# Shaping a nanobody against a Bacteroidaceae acetyltransferase

Target, a Bacteroidaceae acetyltransferase or one domain of it: MQKRFNLQPGAIADLPRMQQTFEASVRQMCNRDYTEAQLDAWIGRATPSRWEELLTGDLQFLLAEEEATKALAGFTSINTQGYLHSMFVHPDYQRQGVATLLLNAAEAFARKHDAPSVHSEVSLTAQPFFTAKGYHIIKEQTVNIHPESLQNAVMEKQL

Starting nanobody: QVQLVETGGGLVQAGGSLRLSCAASGRTSRIMTMAWFRQAPGTEREFVALITTNGKTAYADSVKGRFVISRDNDKNMAYLQMNSLKSEDTAIYYCGAALGNYYYPEEISLSIFYWGQGTQVTVSS

Predicted structure:
């Protein structure tokens, strides 16, 4: 049977499974494009206080759960201005339409709030997915995540 | 296609105050973080303060307690209130804007997408 996924809002109670998903995704999917030291820095920035700031700020978190197991397959976050902050799919759920489901939901949220576009700082790893979904690079950049620096790109889609 | 214009610089005596303004125009809906940086002669441009769209702020240690950043999202303005000025605060002050929300000084230094032209602040003893 083909797996089915349900969307639901994320909350602080979901933090442990969101953190596990983020770490697994970064560790297992991004190692083609970043060094181990860069991935360590990226994961290490996600402290408990950082998560609390993200979850209590202006971001709406959206979770994709597998219907049968209730396992978290991925999550995204976006604010009402169309700034998509995060999107991570658990490695066990790759190539099952989870990223597309999450992106469609984030874009619907942005449209609901009359945002003119969605933009995001997109990792080297995720850029091909966003390009396939109609996003264009508007800036390539380097972000300091002590003690490392990581390349990404700001990508944008008009709604 | 965002332009940033700083105003409010000038000459001030040590212990005095200045208020800098940064006006953003153009496609300002992309701007998530606004920040101030400064550069004294012979030094690298250094972070001063940042403010996100939802009002989260961070400051360089050298200015904490003396400088206050604020913003008016409706007017696309950022402000830097500089109090208890010291000679070491003498620099060109630059407004910067980033397309993401950056909550920590170390994240923003290479992430500024738009820069203003700068305004000179000179603190005399």
């Amino acid at each position: 049977m083909q797996k089915r996924f349900n969307l639901q809002p994320g909350a602080i109670a979901d933090l442990p499974r969101m953190q596990q998903t983020f770490e697994a995704s970064v560790r297992q999917m991004c190692n083609r494009d970043y060094t181990e030291a860069q991935l360590d820095a990226w994961i290490g920035r996600a402290t408990p206080s950082r998560w609390e700031e993200l979850l209590t700020g202006d971001l709406q978190f959206l979770l994709a759960e597998e219907e049968a197991t209730k396992a978290l397959a991925g999550f995204t976050s976006i604010n009402t201005q169309g700034y998509l902050h995060s999107m991570f799919v658990h490695p066990d759920y790759q190539r099952q339409g989870v990223a597309t489901l999450l992106l469609n939901a984030a874009e619907a949220f942005a449209r609901k709030h009359d945002a003119p576009s969605v933009h995001s700082e997109v990792s080297l790893t995720a850029q091909p997915f966003f390009t396939a979904k109609g996003y264009h690079i508007i800036k390539e950049q380097t972000v300091n995540i002590h003690p490392e620096s990581l390349q990404n790109a700001v990508m944008e889609k008009q709604l | 296609q965002v332009q940033l214009v700083e105003t409010g610089g000038g000459l001030v005596q040590a212990g005095g105050s200045l208020r800098l303004s940064c006006a953003a125009s153009g496609r300002t809906s992309r701007i998530m973080t606004m920040a101030w940086f400064r550069q004294a002669p012979g030094t690298e441009r250094e972070f001063v303060a940042l403010i996100t769209t939802n009002g989260k702020t961070a400051y360089a240690d050298s200015v904490k307690g003396r400088f206050v950043i604020s913003r008016d999202n409706d007017k696309n303005m950022a402000y830097l209130q500089m109090n208890s000025l010291k000679s070491e605060d003498t620099a060109i002050y630059y407004c910067g804007a980033a397309l993401g929300n950056y909550y920590y000084p170390e994240e923003i230094s290479l992430s500024i997408f738009y820069w203003g032209q700068g305004t000179q602040v000179t603190v005399s003893s």

The target site combines charged helical residues (Arg45, Arg50, Glu53), loops bearing Asp58 and Tyr83, and strands carrying His119, Glu121, Ile138 to Asn144, Val154 and Glu156. The binder meets it mainly through CDR3, its third antigen-binding loop. Numbering is sequential along each chain and follows no antibody scheme.

All structures and binding effects here are computed, not measured. Each variant is built on, and compared with, the best design so far, called the template.

## 1. Gly100→Asp and Ser109→Ala

Within CDR3, Gly100→Asp and Ser109→Ala together greatly decrease predicted affinity. In the template, Gly100 grazes target Tyr83 and Glu121, and Ser109 grazes target Asn144. The variant has no reliable placement and is dropped. Aspartate may crowd or repel Glu121, but neither replacement is tested alone.

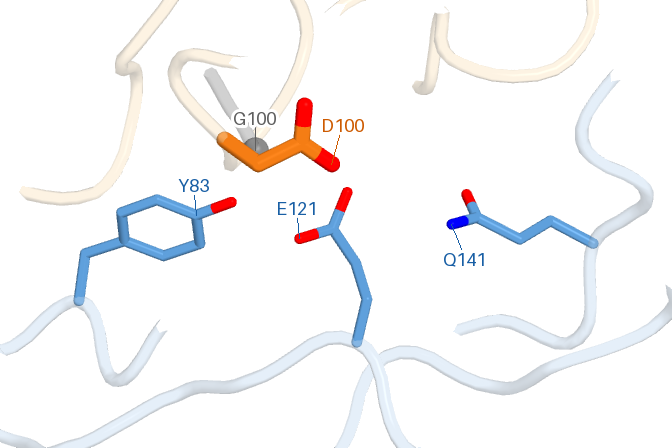
Gly100→Asp overlaid on the template's pose near target Tyr83, Glu121 and Gln141, with the old residue gray, the new orange and the target blue. Here and below, any dashes link polar atoms that lie close in one sampled model; some don't hold up in repeat predictions, and the text doesn't count them.

## 2. Glu106→Asp

The CDR3 variant Glu106→Asp is predicted to bind more tightly than the template. Glutamate only brushes target Asn144, whereas aspartate makes a backbone hydrogen bond to it and a salt bridge with target Arg45. The shorter side chain may position the same charge better.

Elsewhere, binder Tyr102 gains contacts with target Arg50 and Leu54, while binder Leu99 shifts its packing from target Ile138 and Val154 to His119. Asp106 is carried forward.

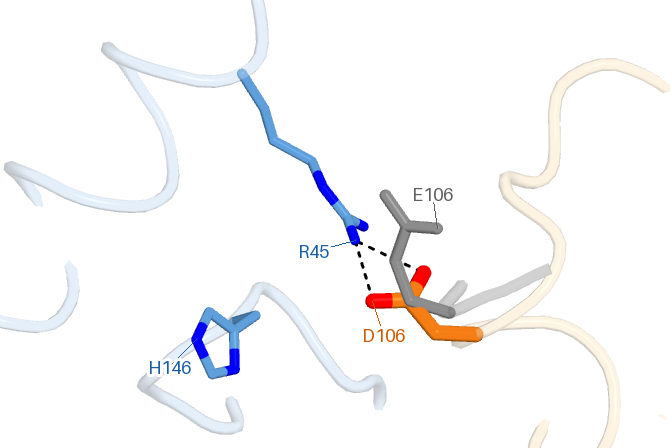
Glu106→Asp near target Arg45 and His146.

## 3. Ser29→Arg and Tyr103→Ile

With Ser29→Arg in CDR1 and Tyr103→Ile in CDR3, the binder's hold is expected to loosen sharply. Ser29 lies at the fringe, by target Gln81 and Pro116, while Tyr103 rests against target Glu121 and hydrogen-bonds to it. No convincing complex emerges, so the template stays. Losing the tyrosine hydroxyl or adding a bulky arginine could be responsible.

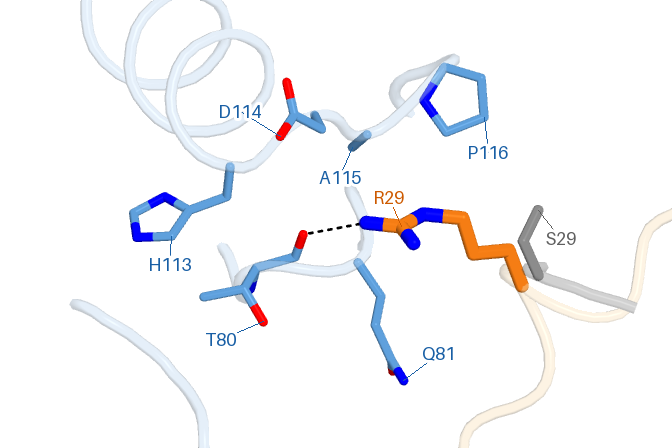
Ser29→Arg near target Gln81, Asp114 and Pro116.

## 4. Leu99→Asp

Setting Leu99→Asp against the template gives the template a large predicted advantage. This CDR3 leucine lies against target His119 and makes a backbone hydrogen bond to it. The variant cannot be placed with confidence, plausibly because burying a charge near target Glu121 and hydrophobic Ile138 and Val154 is costly. Leucine stays.

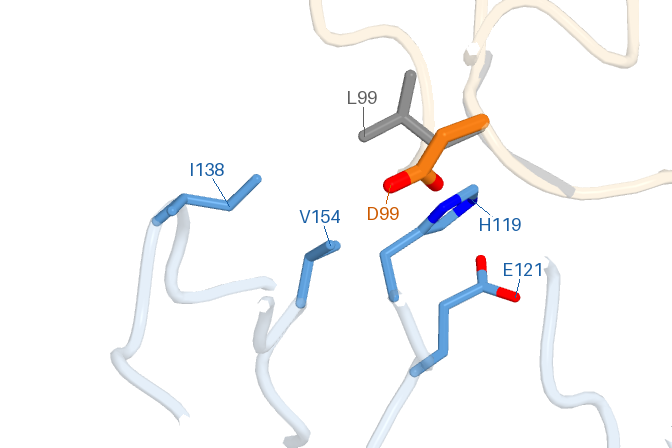
Leu99→Asp overlaid on the template's pose near target His119, Glu121, Ile138 and Val154.

## 5. Tyr102→Leu

The computed verdict on Tyr102→Leu in CDR3 is greatly reduced binding. The template's tyrosine nestles among target Glu53, Leu54, Leu59, Tyr83 and His85 and hydrogen-bonds to target Asp58. Leucine remains hydrophobic but lacks the ring and hydroxyl, which may explain why no dependable binding mode appears. Tyrosine is kept.

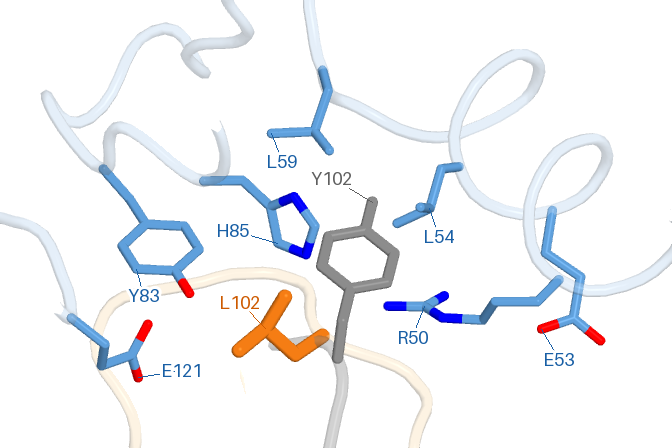
Tyr102→Leu near target Glu53, Leu54, Leu59, Tyr83 and His85.

## 6. Ser29→Asn

In the model, the Ser29→Asn variant performs on par with the template. Asparagine turns a glancing contact with target Pro116 into steadier packing, without evident benefit. This peripheral position seems to accept either small polar residue, and serine remains.

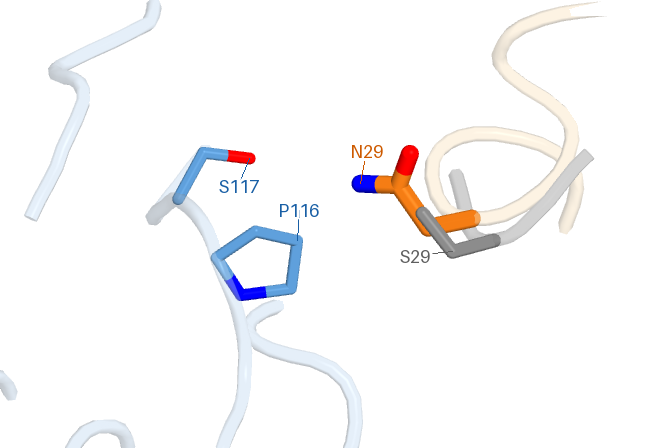
Ser29→Asn near target Pro116 and Ser117.

## 7. Asn54→Asp and Glu107→His

Together, Asn54→Asp in CDR2 and Glu107→His in CDR3 greatly decrease predicted affinity. In the template, Asn54 touches target Asp58, and Glu107 forms a salt bridge with target Arg45. The variant's position is uncertain, and it is set aside. One replacement would bring like charges together and the other removes an attraction, so either may contribute.

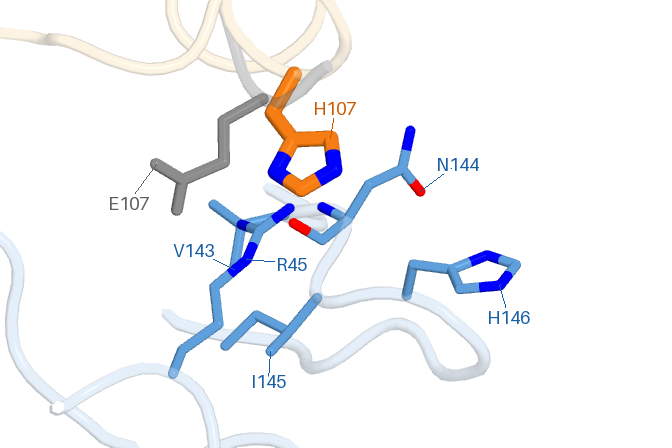
Glu107→His overlaid on the template's pose near target Arg45, Val143 and Asn144.

## 8. Leu99→Asp and Leu110→Phe

The CDR3 variant combining Leu99→Asp and Leu110→Phe is predicted to bind far less tightly than the template. Leu110 leans on target Thr142 and makes a backbone hydrogen bond to target Lys139, but the variant yields no trustworthy contacts for comparison. Asp99 alone already causes a large loss, so the effect of phenylalanine is unknown. Neither is kept.

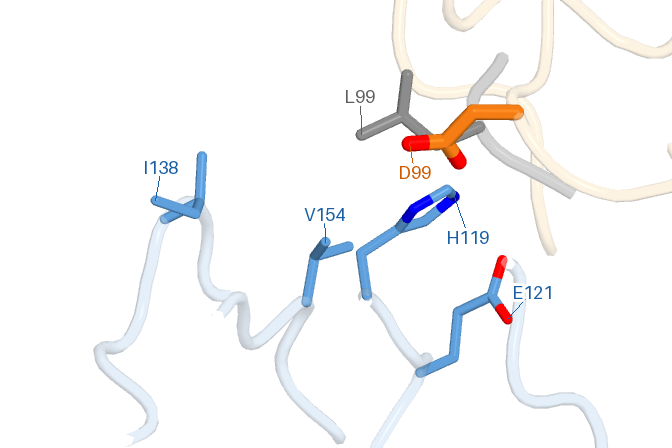
Leu99→Asp near target His119, Glu121, Ile138 and Val154.

## 9. Tyr102→Thr

With Tyr102→Thr, the binder's modelled hold loosens greatly. Threonine retains a hydroxyl, but is probably too short to reach target Asp58 or fill the ring's space. As with leucine, no reliable complex forms in the model, and the template stands.

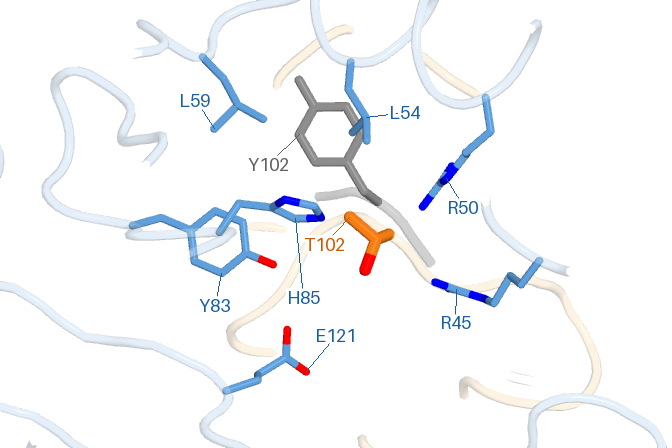
Tyr102→Thr near target Leu54, Leu59, Tyr83 and His85.

## 10. Asn101→Arg

Between Asn101→Arg in CDR3 and the template, the predicted advantage goes to the variant. Asparagine scarcely reaches target Asp58 and Tyr83. Arginine forms a salt bridge with the first, lies against the second and makes a backbone hydrogen bond to it. Its length and positive charge appear to suit an acid beside an aromatic ring.

Binder Tyr102 also trades contacts with target Arg50 and Leu54 for a hydrogen bond to Glu121. Arg101 joins the template.

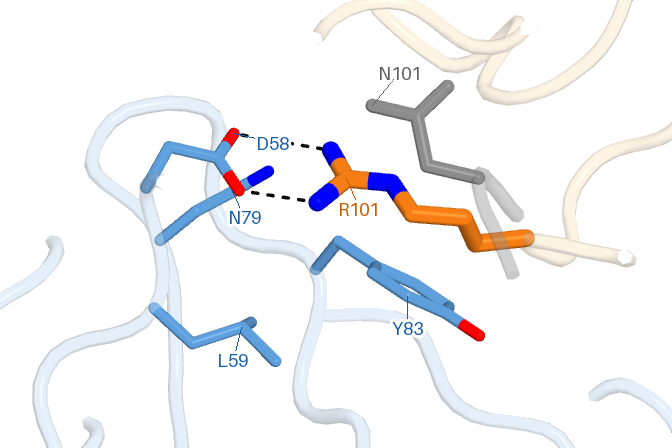
Asn101→Arg near target Asp58, Leu59, Asn79 and Tyr83.

## 11. Arg30→Leu and Ile112→Leu

The computed verdict on Arg30→Leu in CDR1 with Ile112→Leu in CDR3 is improved binding. Position 30 exchanges its salt bridge with target Glu156 for packing, stays against target His119 and adds a backbone hydrogen bond there. Position 112 gives up a backbone hydrogen bond to target Lys139 and settles against target Gln141 and Val143.

Binder Tyr104 gains a hydrogen bond to target Glu53, and binder Glu107 gains a salt bridge with target Arg50 and backbone pairing with Asn144. The benefit may come from this wider adjustment and cannot be assigned to one replacement. Both are carried forward.

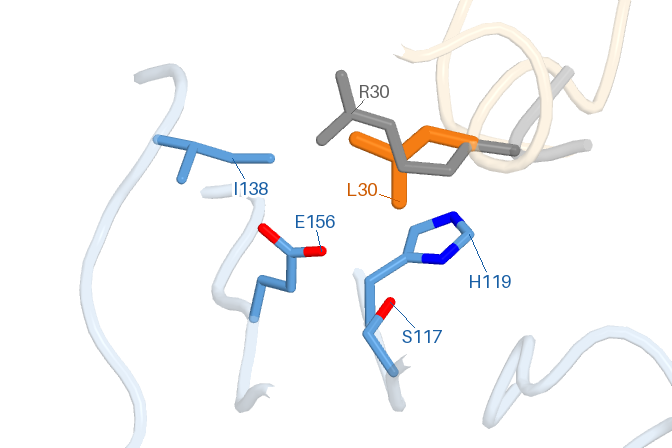
Arg30→Leu near target Ser117, His119, Ile138 and Glu156.

## 12. Leu112→Val

The Leu112→Val variant is predicted to perform worse than the template. Like the original isoleucine, valine makes a backbone hydrogen bond to target Lys139 instead of resting on Gln141 and Val143. The links from binder Tyr104 to target Glu53 and binder Glu107 to target Arg50 disappear, although other contacts return. Valine and isoleucine both branch next to the backbone, suggesting that leucine's shape matters. Leucine stays.

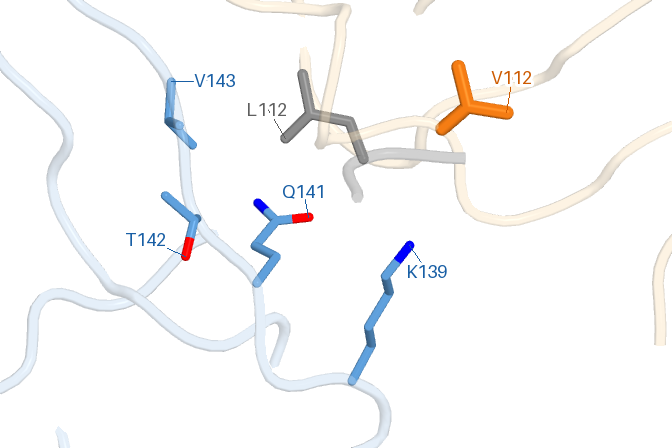
Leu112→Val near target Lys139, Gln141 and Val143.

## 13. Leu110→Ser and Ser111→Thr

Within CDR3, Leu110→Ser and Ser111→Thr together sharply decrease predicted affinity. Leu110 has no persistent target contact in this template, and serine there only skims target Thr142 to Asn144. Position 111 exchanges hydrogen bonds with target Lys139 and Thr142 for packing against Val143, while binder Glu107 loses its backbone pairing with target Asn144. The loop seems to fit this strand less well, and the pair is dropped.

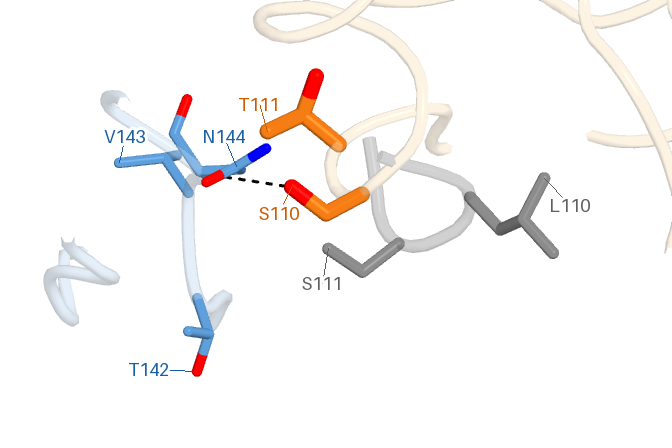
Leu110→Ser and Ser111→Thr near target Thr142, Val143 and Asn144, with the template overlaid on the variant's pose.

## 14. Arg27→Tyr and Phe113→Gln

The variant with Arg27→Tyr in CDR1 and Phe113→Gln in CDR3 is expected to bind far less tightly than the template. Arg27 forms a salt bridge with target Glu156, whereas tyrosine finds no lasting partner. Gln113 contacts target Lys139 more fully than phenylalanine does and hydrogen-bonds to target Gln141, but binder Glu107 and Ile108 lose their backbone bonds to target Asn144. The losses apparently outweigh the gains, and neither replacement is kept.

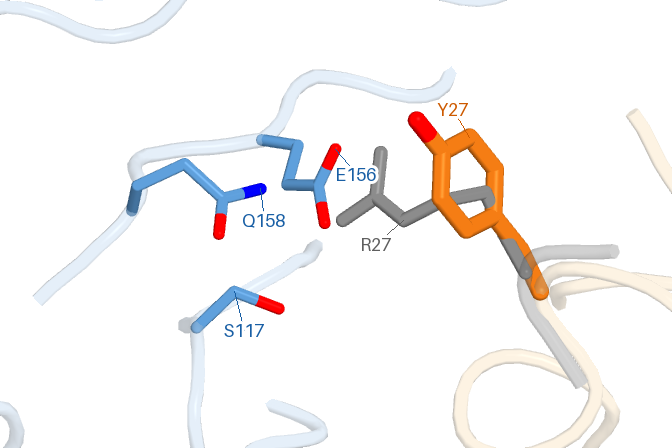
Arg27→Tyr near target Ser117, Glu156 and Gln158.

## 15. Thr53→Lys and Ser111→Pro

With Thr53→Lys in CDR2 and Ser111→Pro in CDR3, the predicted hold loosens greatly. Thr53 only grazes target Gln81, while Ser111 hydrogen-bonds to target Lys139 and Thr142. The variant has no credible placement and is discarded. Proline, lacking both a hydroxyl and a backbone NH, is a plausible cause, although lysine may contribute.

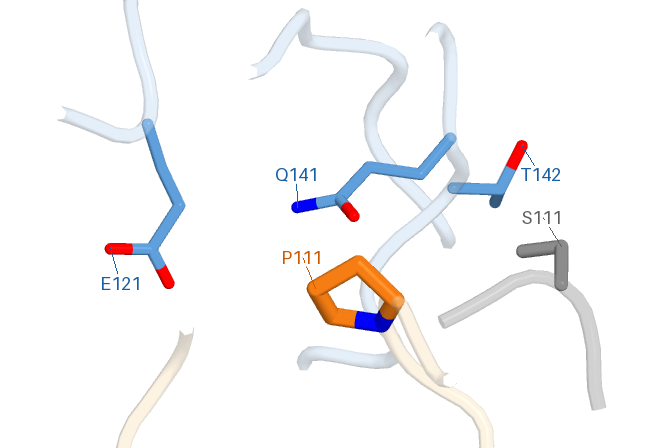
Ser111→Pro overlaid on the template's pose near target Glu121, Gln141 and Thr142.

## 16. Ser111→Thr

Ser111→Thr against the template is roughly a tie in predicted binding. Threonine preserves the hydrogen bonds to target Lys139 and Thr142, though binder Leu112 loses its packing against target Val143. Serine stays. This tolerance suggests that the loss in variant 13 stems from Leu110→Ser, alone or in combination, which the direct contacts of Leu110 do not explain.

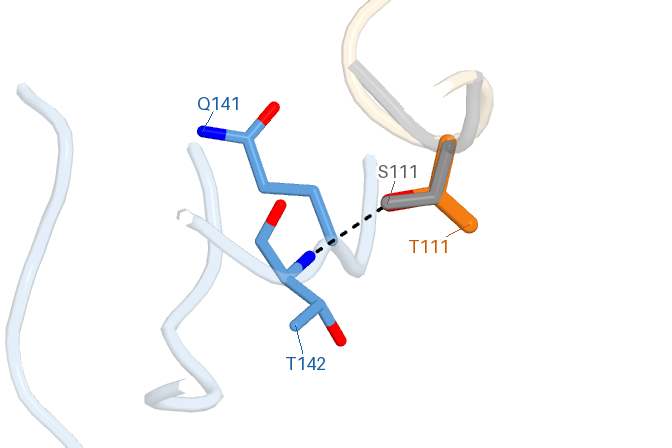
Ser111→Thr near target Gln141 and Thr142.

## The resulting design

The best design carries Arg30→Leu, Asn101→Arg, Glu106→Asp and Ile112→Leu. It is predicted to bind far better than the starting nanobody, and its interface is modelled with confidence.

Final sequence: QVQLVETGGGLVQAGGSLRLSCAASGRTSLIMTMAWFRQAPGTEREFVALITTNGKTAYADSVKGRFVISRDNDKNMAYLQMNSLKSEDTAIYYCGAALGRYYYPDEISLSLFYWGQGTQVTVSS

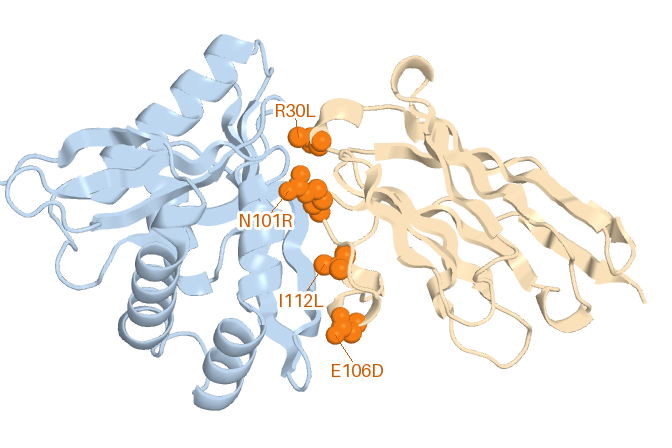
The final complex, with the target pale blue, the binder pale orange and the replaced side chains as orange spheres.

## What this target wants from a binder

The predictions favor complementary charges: binder Arg101 opposite target Asp58, binder Arg27 opposite target Glu156, and binder Glu107 opposite target Arg45 and Arg50. They also prefer aspartate to glutamate at binder position 106, although its salt bridge does not persist in the final complex.

For packing, they favor binder Leu99 by target Ile138 and Val154, binder Leu112 against target Gln141 and Val143, and a full tyrosine at position 102. Binder Leu30 is supported only as part of a pair. Along the target strand from Lys139 to Asn144, they favor intact backbone hydrogen bonds and serine or threonine at binder position 111.

Single replacements in the binder argue against aspartate at 99, leucine or threonine at 102, and valine at 112. Paired replacements suggest, less certainly, avoiding acids at 54 and 100, serine at 110, proline at 111, and loss of the charges at 27 and 107.